# A nanobody against a phage tail assembly protein

The target is a phage tail assembly protein from Sutterellaceae.

Target sequence: MKPVEVILKTPVTYKGTTFEKLSFRVPILADVKALKMMGDEKTNAEAFDHVMQYAQRLCTTIEPAAFGQVTVEDSMAIAKAITPLFGVPPVGEND

Starting nanobody, numbered sequentially along the chain: DVQLQASGGGSVQAGGSLRLSCVASQNLGQFFSIGWYRQVPGSQRERVALIRIGSIEYAGSVEGRFTISRDNAKNSIYLQMNNLKPEDSAVYYCRAMNMFIYWGQGTQVTVSS

Computed backbone of the complex, before any changes:
């Protein structure tokens, strides 16, 4: 898996710097251990919120505090882009 | 736009076995979790078996008797149910989750004494 980038439709300005693109690193085991495990969420709102917590942790371009300025539209694009980084393991496992 | 199609339910005698199948319309790798839930009328849906990053989890009441598995090439999820008991009778649903939660149609499992 390679890091992913998301181009924002609405750039984020934080502490005088404008960010038009966000980058997200590949997760490591420590990332999974540091956050509550995803998978048994009961509502779509909980599922989306949990994905955004991972996005904030993996983002290498802006601080978590700046994520409050990301639009809903861009947040959905981010969620879609990072979901494959956490997907269920590929072909061959426990077949 | 994810669709899940479950099958394999039916009636069996206690001690018997059934295998449930669920085919996803998209690659399983896009989901944070895939699994099986069940519901008895008048109760909430309960988790039976769940595959997620780094773990496979079972409800205590089915551990050792049920096995969840998958075939990524066929976008398919399975639940092998052995040594079935009357209390396992329920409607079984497959479930997948990414930023949204997706449910298959239910398939009835009925276990007779």
């Amino acid at each position: 898996m390679k890091p992913v980038e998301v181009i924002l439709k609405t750039p984020v300005t934080y502490k005088g710097t404008t960010f038009e693109k966000l980058s997200f690193r590949v997760p490591i085991l420590a990332d999974v251990k540091a956050l509550k495990m995803m998978g048994d969420e009961k509502t779509n709102a909980e599922a989306f919120d949990h994905v955004m917590q991972y996005a904030q942790r993996l983002c290498t371009t802006i601080e978590p505090a700046a994520f409050g300025q990301v639009t809903v539209e861009d947040s959905m694009a981010i969620a879609k882009a990072i979901t494959p980084l956490f997907g269920v393991p590929p072909v061959g496992e426990n077949d | 736009d994810v669709q899940l199609q479950a099958s394999g339910g039916g009636s069996v005698q206690a001690g018997g076995s059934l295998r449930l199948s669920c085919v996803a319309s998209q690659n399983l790798g896009q989901f944070f979790s895939i699994g099986w839930y069940r519901q008895v009328p008048g109760s909430q849906r309960e988790r039976v078996a769940l595959i997620r990053i780094g773990s496979i989890e079972y409800a205590g009441s089915v551990e050792g008797r049920f096995t969840i598995s998958r075939d990524n090439a066929k976008n398919s999820i399975y639940l092998q149910m052995n040594n079935l008991k009357p209390e396992d009778s329920a409607v079984y649903y497959c479930r997948a989750m990414n930023m949204f939660i997706y449910w298959g149609q239910g398939t009835q499992v009925t276990v007779s004494s």

Every structure and binding effect here comes from computation, not from measurement.

## The binder's CDR loops

We begin with Gly29→Val/Ser55→Phe/Arg95→Lys/Ile101→Asn. Gly29 and Ser55 only graze the target, while Arg95 hydrogen-bonds to the backbone of its Gly39 and Glu41, and Ile101 rests on its Lys42 and Thr43. Predicted affinity falls sharply from the starting design, our reference. No reliable pose emerges, though lysine may be unable to reproduce arginine's hydrogen bonds.

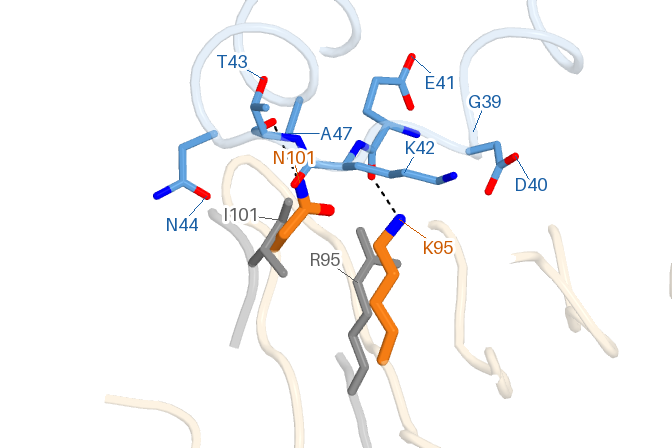
Ile101→Asn/Arg95→Lys near target Gly39 to Asn44, with old side chains gray, new ones orange and target residues blue. Here and below, any dashes link polar atoms that lie close in one sampled model; only those that persist from model to model count as bonds in the text.

Next comes Phe31→Tyr/Phe32→Tyr/Ile56→Arg/Phe100→Leu. Phe31 bonds backbone to backbone with target Val88, and Ile56 has no steady partner. Phe32 sits against the target's Met38, Val51, Thr83 and Phe86, and Phe100 against its Asn44 and Met76. The modelled interface deteriorates badly, leaving no dependable pose. A hydroxyl may be unwelcome in the largely nonpolar patch around binder position 32.

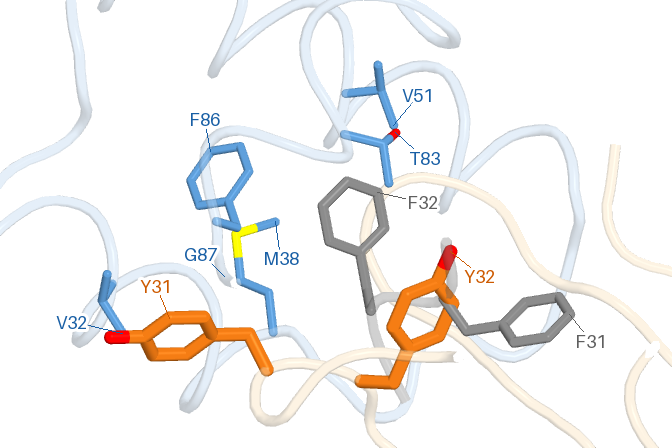
Phe32→Tyr/Phe31→Tyr near target Met38, Val51, Thr83 and Phe86.

Phe31→Gly/Phe32→Leu/Ile56→Phe/Asn98→Asp revisits three of those positions and adds Asn98, which brushes target Ala47, Val51 and Thr83. The predicted effect is negative. The placement is again uncertain, but a charge beside those mostly nonpolar residues could be costly.

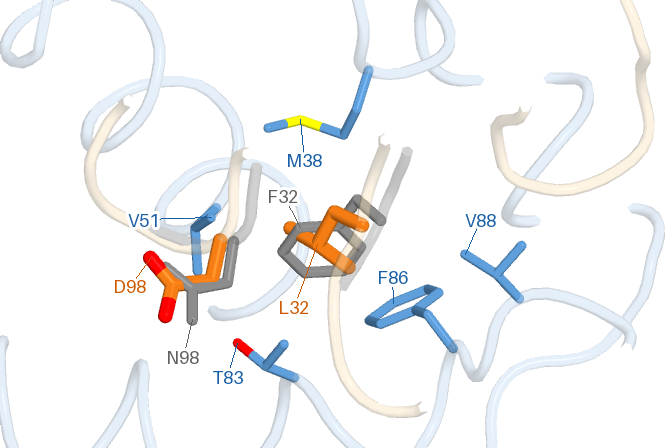
Phe32→Leu/Asn98→Asp near target Met38, Val51 and Thr83.

Now take Gly29→Leu/Ile51→Met/Met97→Arg/Met99→Asp. The first two residues hardly meet the target. Met97 lies on its Gly39, Glu41 and Ala47, and Met99 on its Phe48 and Ala79. The modelled interaction gets much weaker, with no convincing pose. Burying charges in place of methionines is a plausible cause.

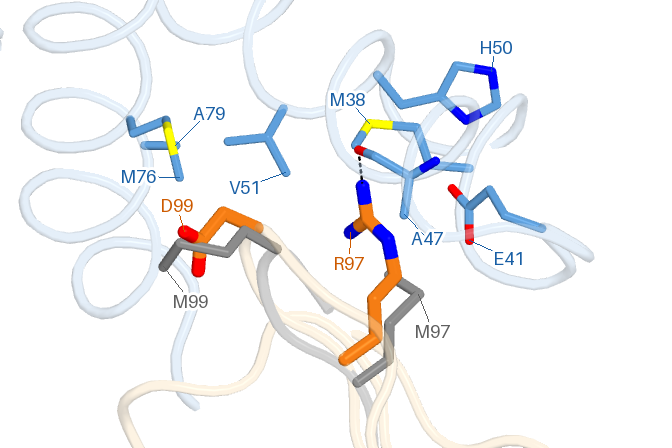
Met99→Asp/Met97→Arg near target Glu41, Ala47 and Ala79.

## Around the target's Thr83 and Phe86

Phe32→Ile/Met99→Val changes the ring lying against target Phe86 and the methionine on target Phe48 and Ala79. Predicted affinity rises, and this candidate becomes the reference. Ile32 keeps the target's Met38, Thr83 and Phe86, while Val99 keeps its partners and adds target Lys80. Compact, beta-branched side chains may sit more snugly here, although we cannot divide the credit.

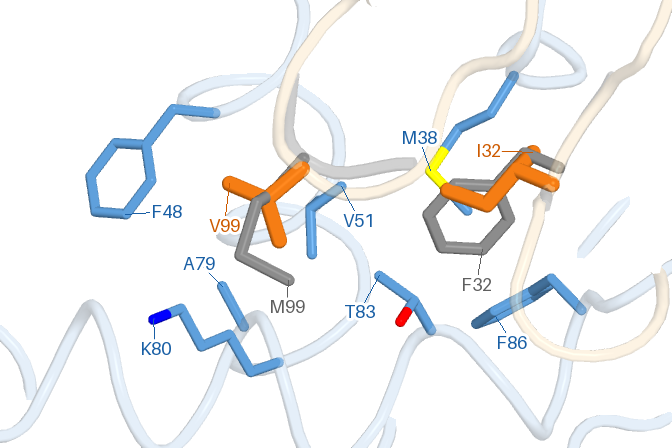
Met99→Val/Phe32→Ile near target Phe48, Ala79, Thr83 and Phe86.

With Ile32→Gln/Arg95→Asn, we alter that packing together with the arginine's bonds to the target backbone. The predicted effect is strongly negative, and no trustworthy pose remains. Glutamine probably suits the nonpolar patch poorly, and asparagine may be too short to replace arginine.

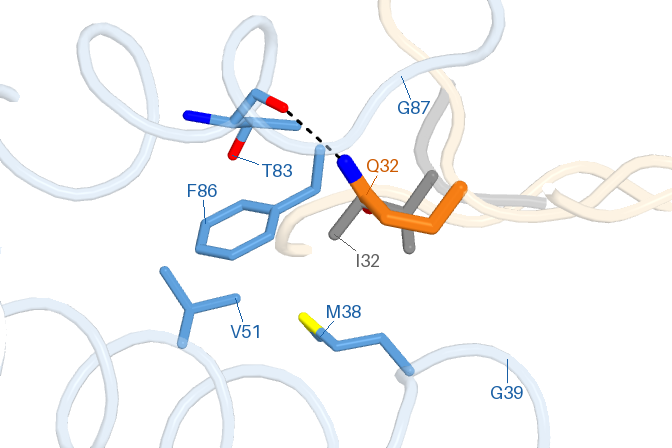
Ile32→Gln near target Met38, Thr83 and Phe86.

Gly29→Arg/Ile32→Leu pairs a glycine skimming target Pro84, Gly87 and Val88 with an isomer swap against target Phe86. The modelled interaction gets weaker. Arg29 reaches the target's Pro89 and Pro90, and Leu32 adds its Val51 and Tyr54, but the binder's Phe31 and Ser33 lose their hydrogen bonds. The extra reach may come at the price of shifting CDR1.

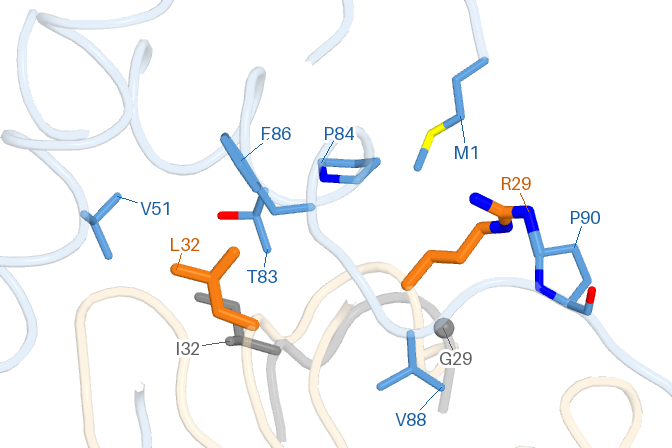
Ile32→Leu/Gly29→Arg near target Val51, Phe86 and Pro90.

## CDR3 and the target's helices

In Val99→Leu/Ile101→Ala, the original valine touches target Phe48, Ala79 and Lys80, and the isoleucine covers target Lys42 and Thr43. Here the modelled interface deteriorates. Leu99 loses Phe48, and Ala101 keeps only a backbone bond to target Asn44, so reduced packing is the likely reason.

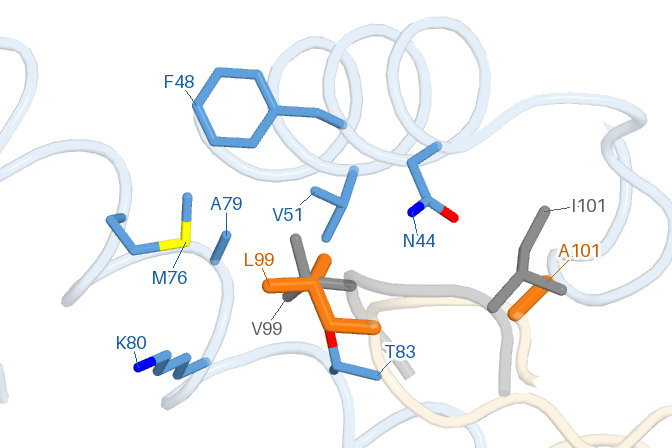
Val99→Leu/Ile101→Ala near target Asn44, Phe48, Ala79 and Lys80.

Met97→Asp/Phe100→Gln replaces the residues lying on target Glu41 and Met76, respectively. Predicted affinity falls. Asp97 puts a negative charge next to Glu41, which probably repels it, and Gln100 retains target Asn44 but lets go of Met76.

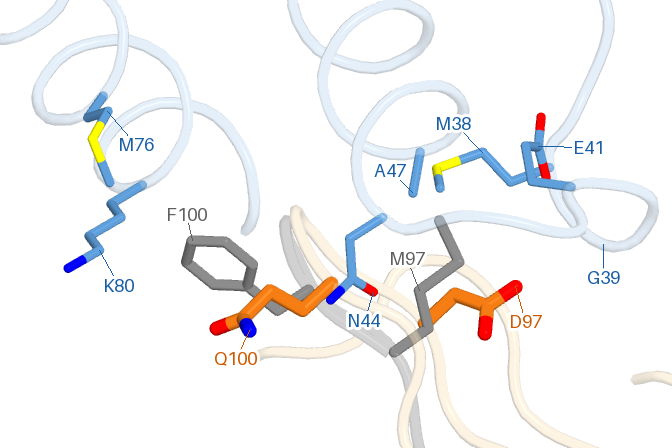
Met97→Asp/Phe100→Gln near target Glu41, Asn44 and Met76.

## CDR2 and the binder's position 100

Consider Arg52→Trp/Phe100→Ile. The arginine hydrogen-bonds to the backbone of target Met37 and Met38, and the phenylalanine touches target Asn44 and Met76. The predicted effect is about neutral, so the reference stays. Trp52 spreads over the target's Lys36 to Met38, while Ile100 barely reaches Asn44. New packing may offset what is lost.

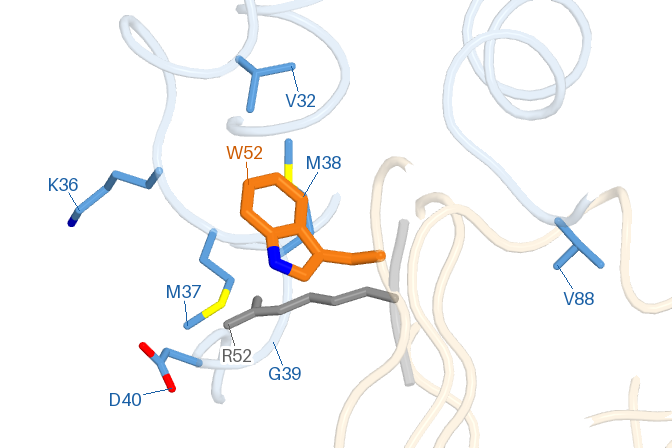
Arg52→Trp near target Lys36, Met37 and Met38.

Ser55→Gln/Phe100→Tyr changes the same ring and a serine just grazing target Met37. Predicted affinity is essentially unchanged, and we keep the reference. Gln55 brushes target Val32, and Tyr100 touches Asn44 without Met76, suggesting that the Met76 contact is dispensable.

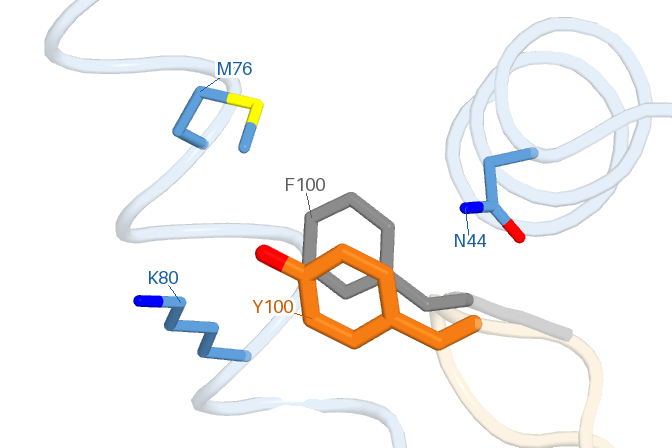
Phe100→Tyr near target Asn44, Met76 and Lys80.

## CDR1 and CDR2 between the target's loops

Gly29→Ser/Ile32→Val changes the glycine near target Gly87 and the isoleucine on target Met38, Thr83 and Phe86. The modelled interface improves, giving us a new reference. Val32 keeps those partners, Ser29 stays peripheral, and binder Tyr37 loses its hydrogen bond to target Asp40. These contacts do not explain the gain.

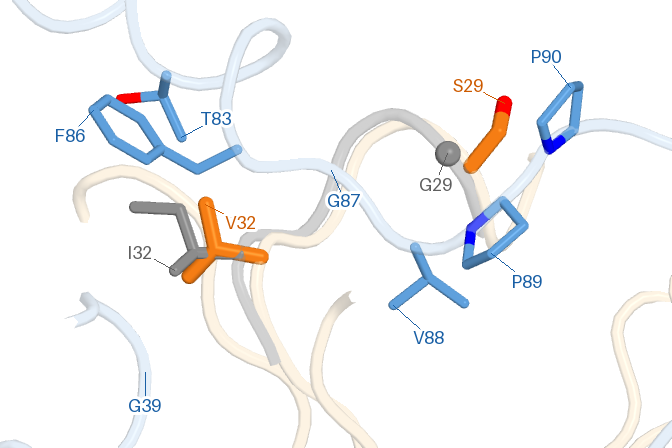
Ile32→Val/Gly29→Ser near target Thr83, Phe86, Gly87 and Pro90.

Val32→Ile/Ile53→Ser restores a methyl group against target Phe86 and replaces an isoleucine resting on target Met37. The modelled interaction weakens. Ser53 hydrogen-bonds to the backbone of Phe86, but Ile32 misses target Met38. In this setting, the new bonds apparently fail to repay the lost packing.

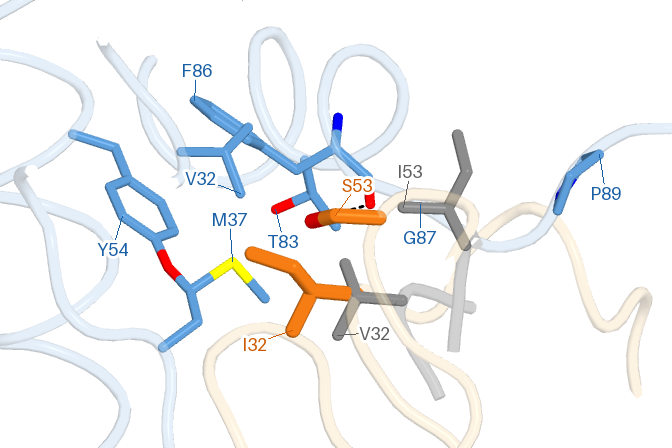
Val32→Ile/Ile53→Ser near target Met37, Thr83 and Phe86.

Ser33→Ala/Ile53→Val alters that same isoleucine and a serine that hydrogen-bonds to the backbone of target Gly39. The predicted effect is negative. Ala33 still touches Gly39 but lacks the hydroxyl, and Val53 moves from target Met37 to Gly87 and Val88. Either loss might matter in this background.

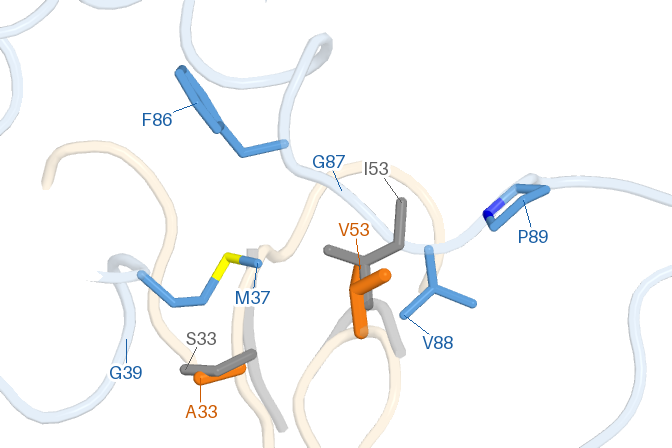
Ile53→Val/Ser33→Ala near target Met37, Gly39, Gly87 and Val88.

In Val32→Tyr/Ile56→Asn, the valine occupies the patch by target Phe86, while the isoleucine has no lasting contact. Predicted affinity falls. Asn56 remains unengaged, and Tyr32 reaches further, even hydrogen-bonding to target Glu41. Yet the binder's Arg52 and Ile53 both leave target Met37, so the ring may displace CDR2.

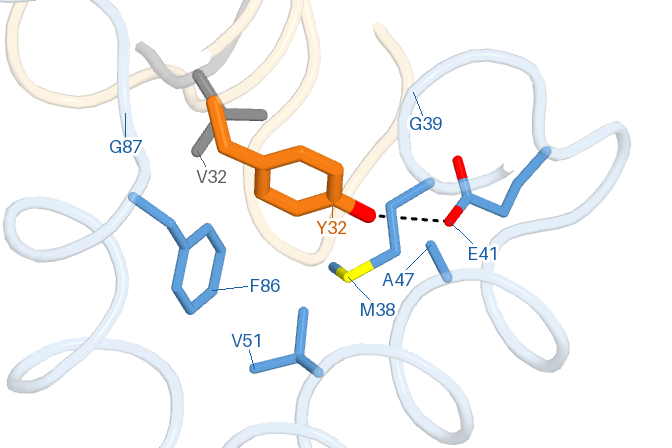
Val32→Tyr near target Met38, Glu41, Val51 and Phe86.

Then we have Leu28→Pro/Ser33→Asn/Leu50→Ile/Arg95→Pro. Leu28 skims target Val88, Leu50 lies on target Asp40, and both Ser33 and Arg95 bond to the backbone of target Gly39. The modelled interface deteriorates severely, with no credible pose. Proline cannot donate arginine's hydrogen bonds and may also distort the nanobody.

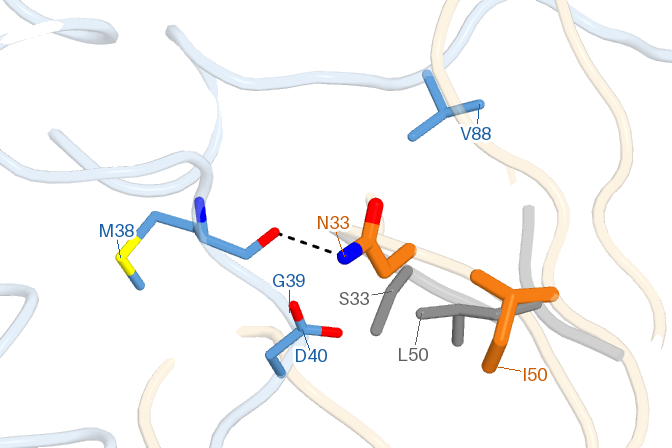
Ser33→Asn/Leu50→Ile near target Gly39 and Asp40.

Ser33→Lys/Ile53→Arg introduces long, positive side chains where the binder meets target Gly39 and Met37. Predicted affinity drops steeply. We have no reliable pose to inspect, but lysine plausibly crowds the close approach to Gly39.

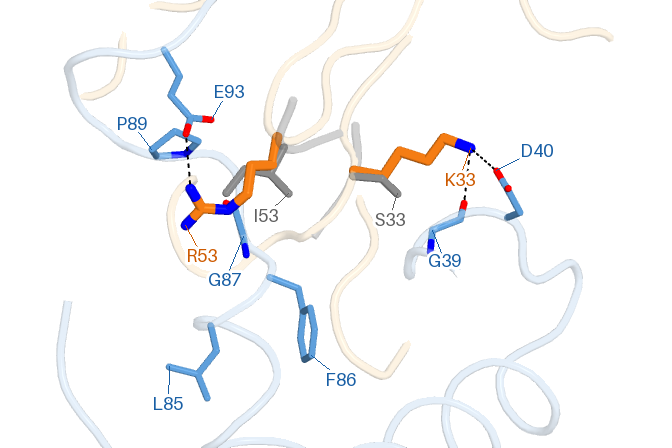
Ile53→Arg/Ser33→Lys near target Gly39, Asp40 and Phe86.

Val32→Ile/Ser33→Ala/Ile34→Leu/Ile53→Ser combines changes facing target Phe86, Gly39 and Met37 with one at Ile34, which now has no steady target contact. The modelled interaction gets stronger, and this becomes the reference. Ile32 holds target Met38, Thr83 and Phe86 and adds Gly87. Ala33 stays on Gly39, Ser53 makes only glancing contact, and Leu34 makes no lasting one. Three of these mutations appeared in candidates predicted to be weaker, so context seems to matter. Leu34 might reposition the loop, but its effect is never isolated.

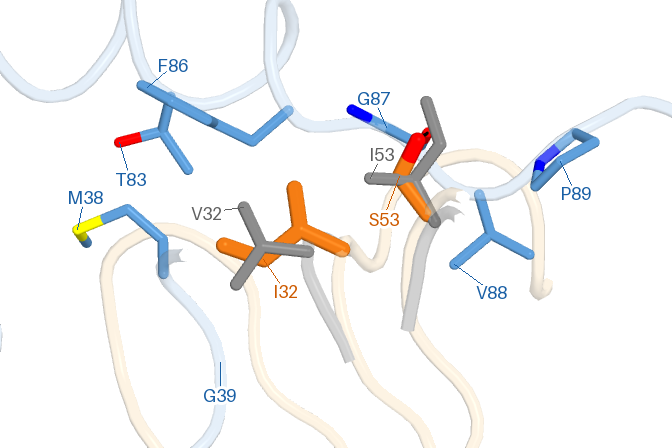
Val32→Ile/Ile53→Ser near target Met38, Thr83, Phe86 and Gly87.

Ile32→Phe/Ser53→Val/Glu57→Asp/Val99→Phe changes the isoleucine on target Phe86, the valine on target Ala79, Lys80 and Thr83, the lightly engaged serine and an unengaged glutamate. The predicted effect is heavily negative. Phe32 loses Phe86 and Gly87, Phe99 loses Thr83, and both rings reach target Val51, while Val53 and Asp57 add nothing evident. The rings are probably too bulky for this face.

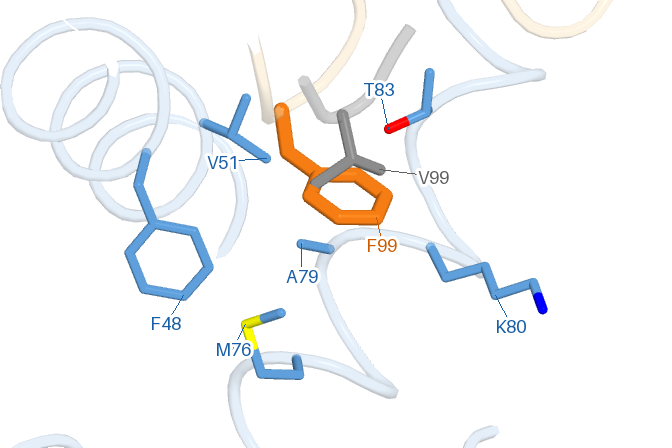
Val99→Phe near target Phe48, Val51, Ala79 and Lys80.

## What this target wants

The best design carries Gly29→Ser/Phe32→Ile/Ser33→Ala/Ile34→Leu/Ile53→Ser/Met99→Val. Its predicted affinity is far above that of the start, with moderate confidence in the modelled interface.

Final sequence: DVQLQASGGGSVQAGGSLRLSCVASQNLSQFIALGWYRQVPGSQRERVALIRSGSIEYAGSVEGRFTISRDNAKNSIYLQMNNLKPEDSAVYYCRAMNVFIYWGQGTQVTVSS

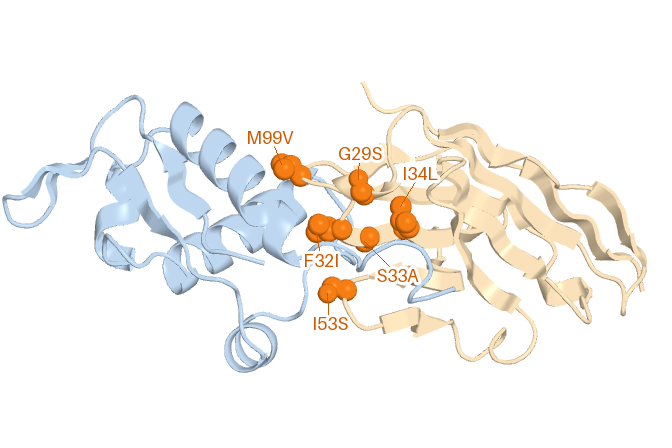
The whole final complex, target pale blue and binder pale orange, with side chains that differ from the start as orange spheres.

The predictions favor compact, beta-branched hydrophobic residues at two binder positions: isoleucine or valine at 32, against the target's Met38, Thr83 and Phe86, and valine at 99, against its Ala79, Lys80 and Thr83. They also favor a small residue at binder position 33, facing target Gly39.

Around these, the preferred models keep Arg95 bonded to the backbone of target Gly39 and Glu41, and nonpolar Met97 and Ile101 beside that same loop. The binder's framework contributes too, with Tyr37 and Arg47 engaging target Asp40. Binder positions 52 and 100 appear more tolerant.

Since mutations always come in groups, each preference is an inference. With that caution, the predictions argue against rings or polar groups at binder position 32, long side chains at 33, charges at 97 or 99, and replacing Arg95. They favor a close fit over simply touching more of the target.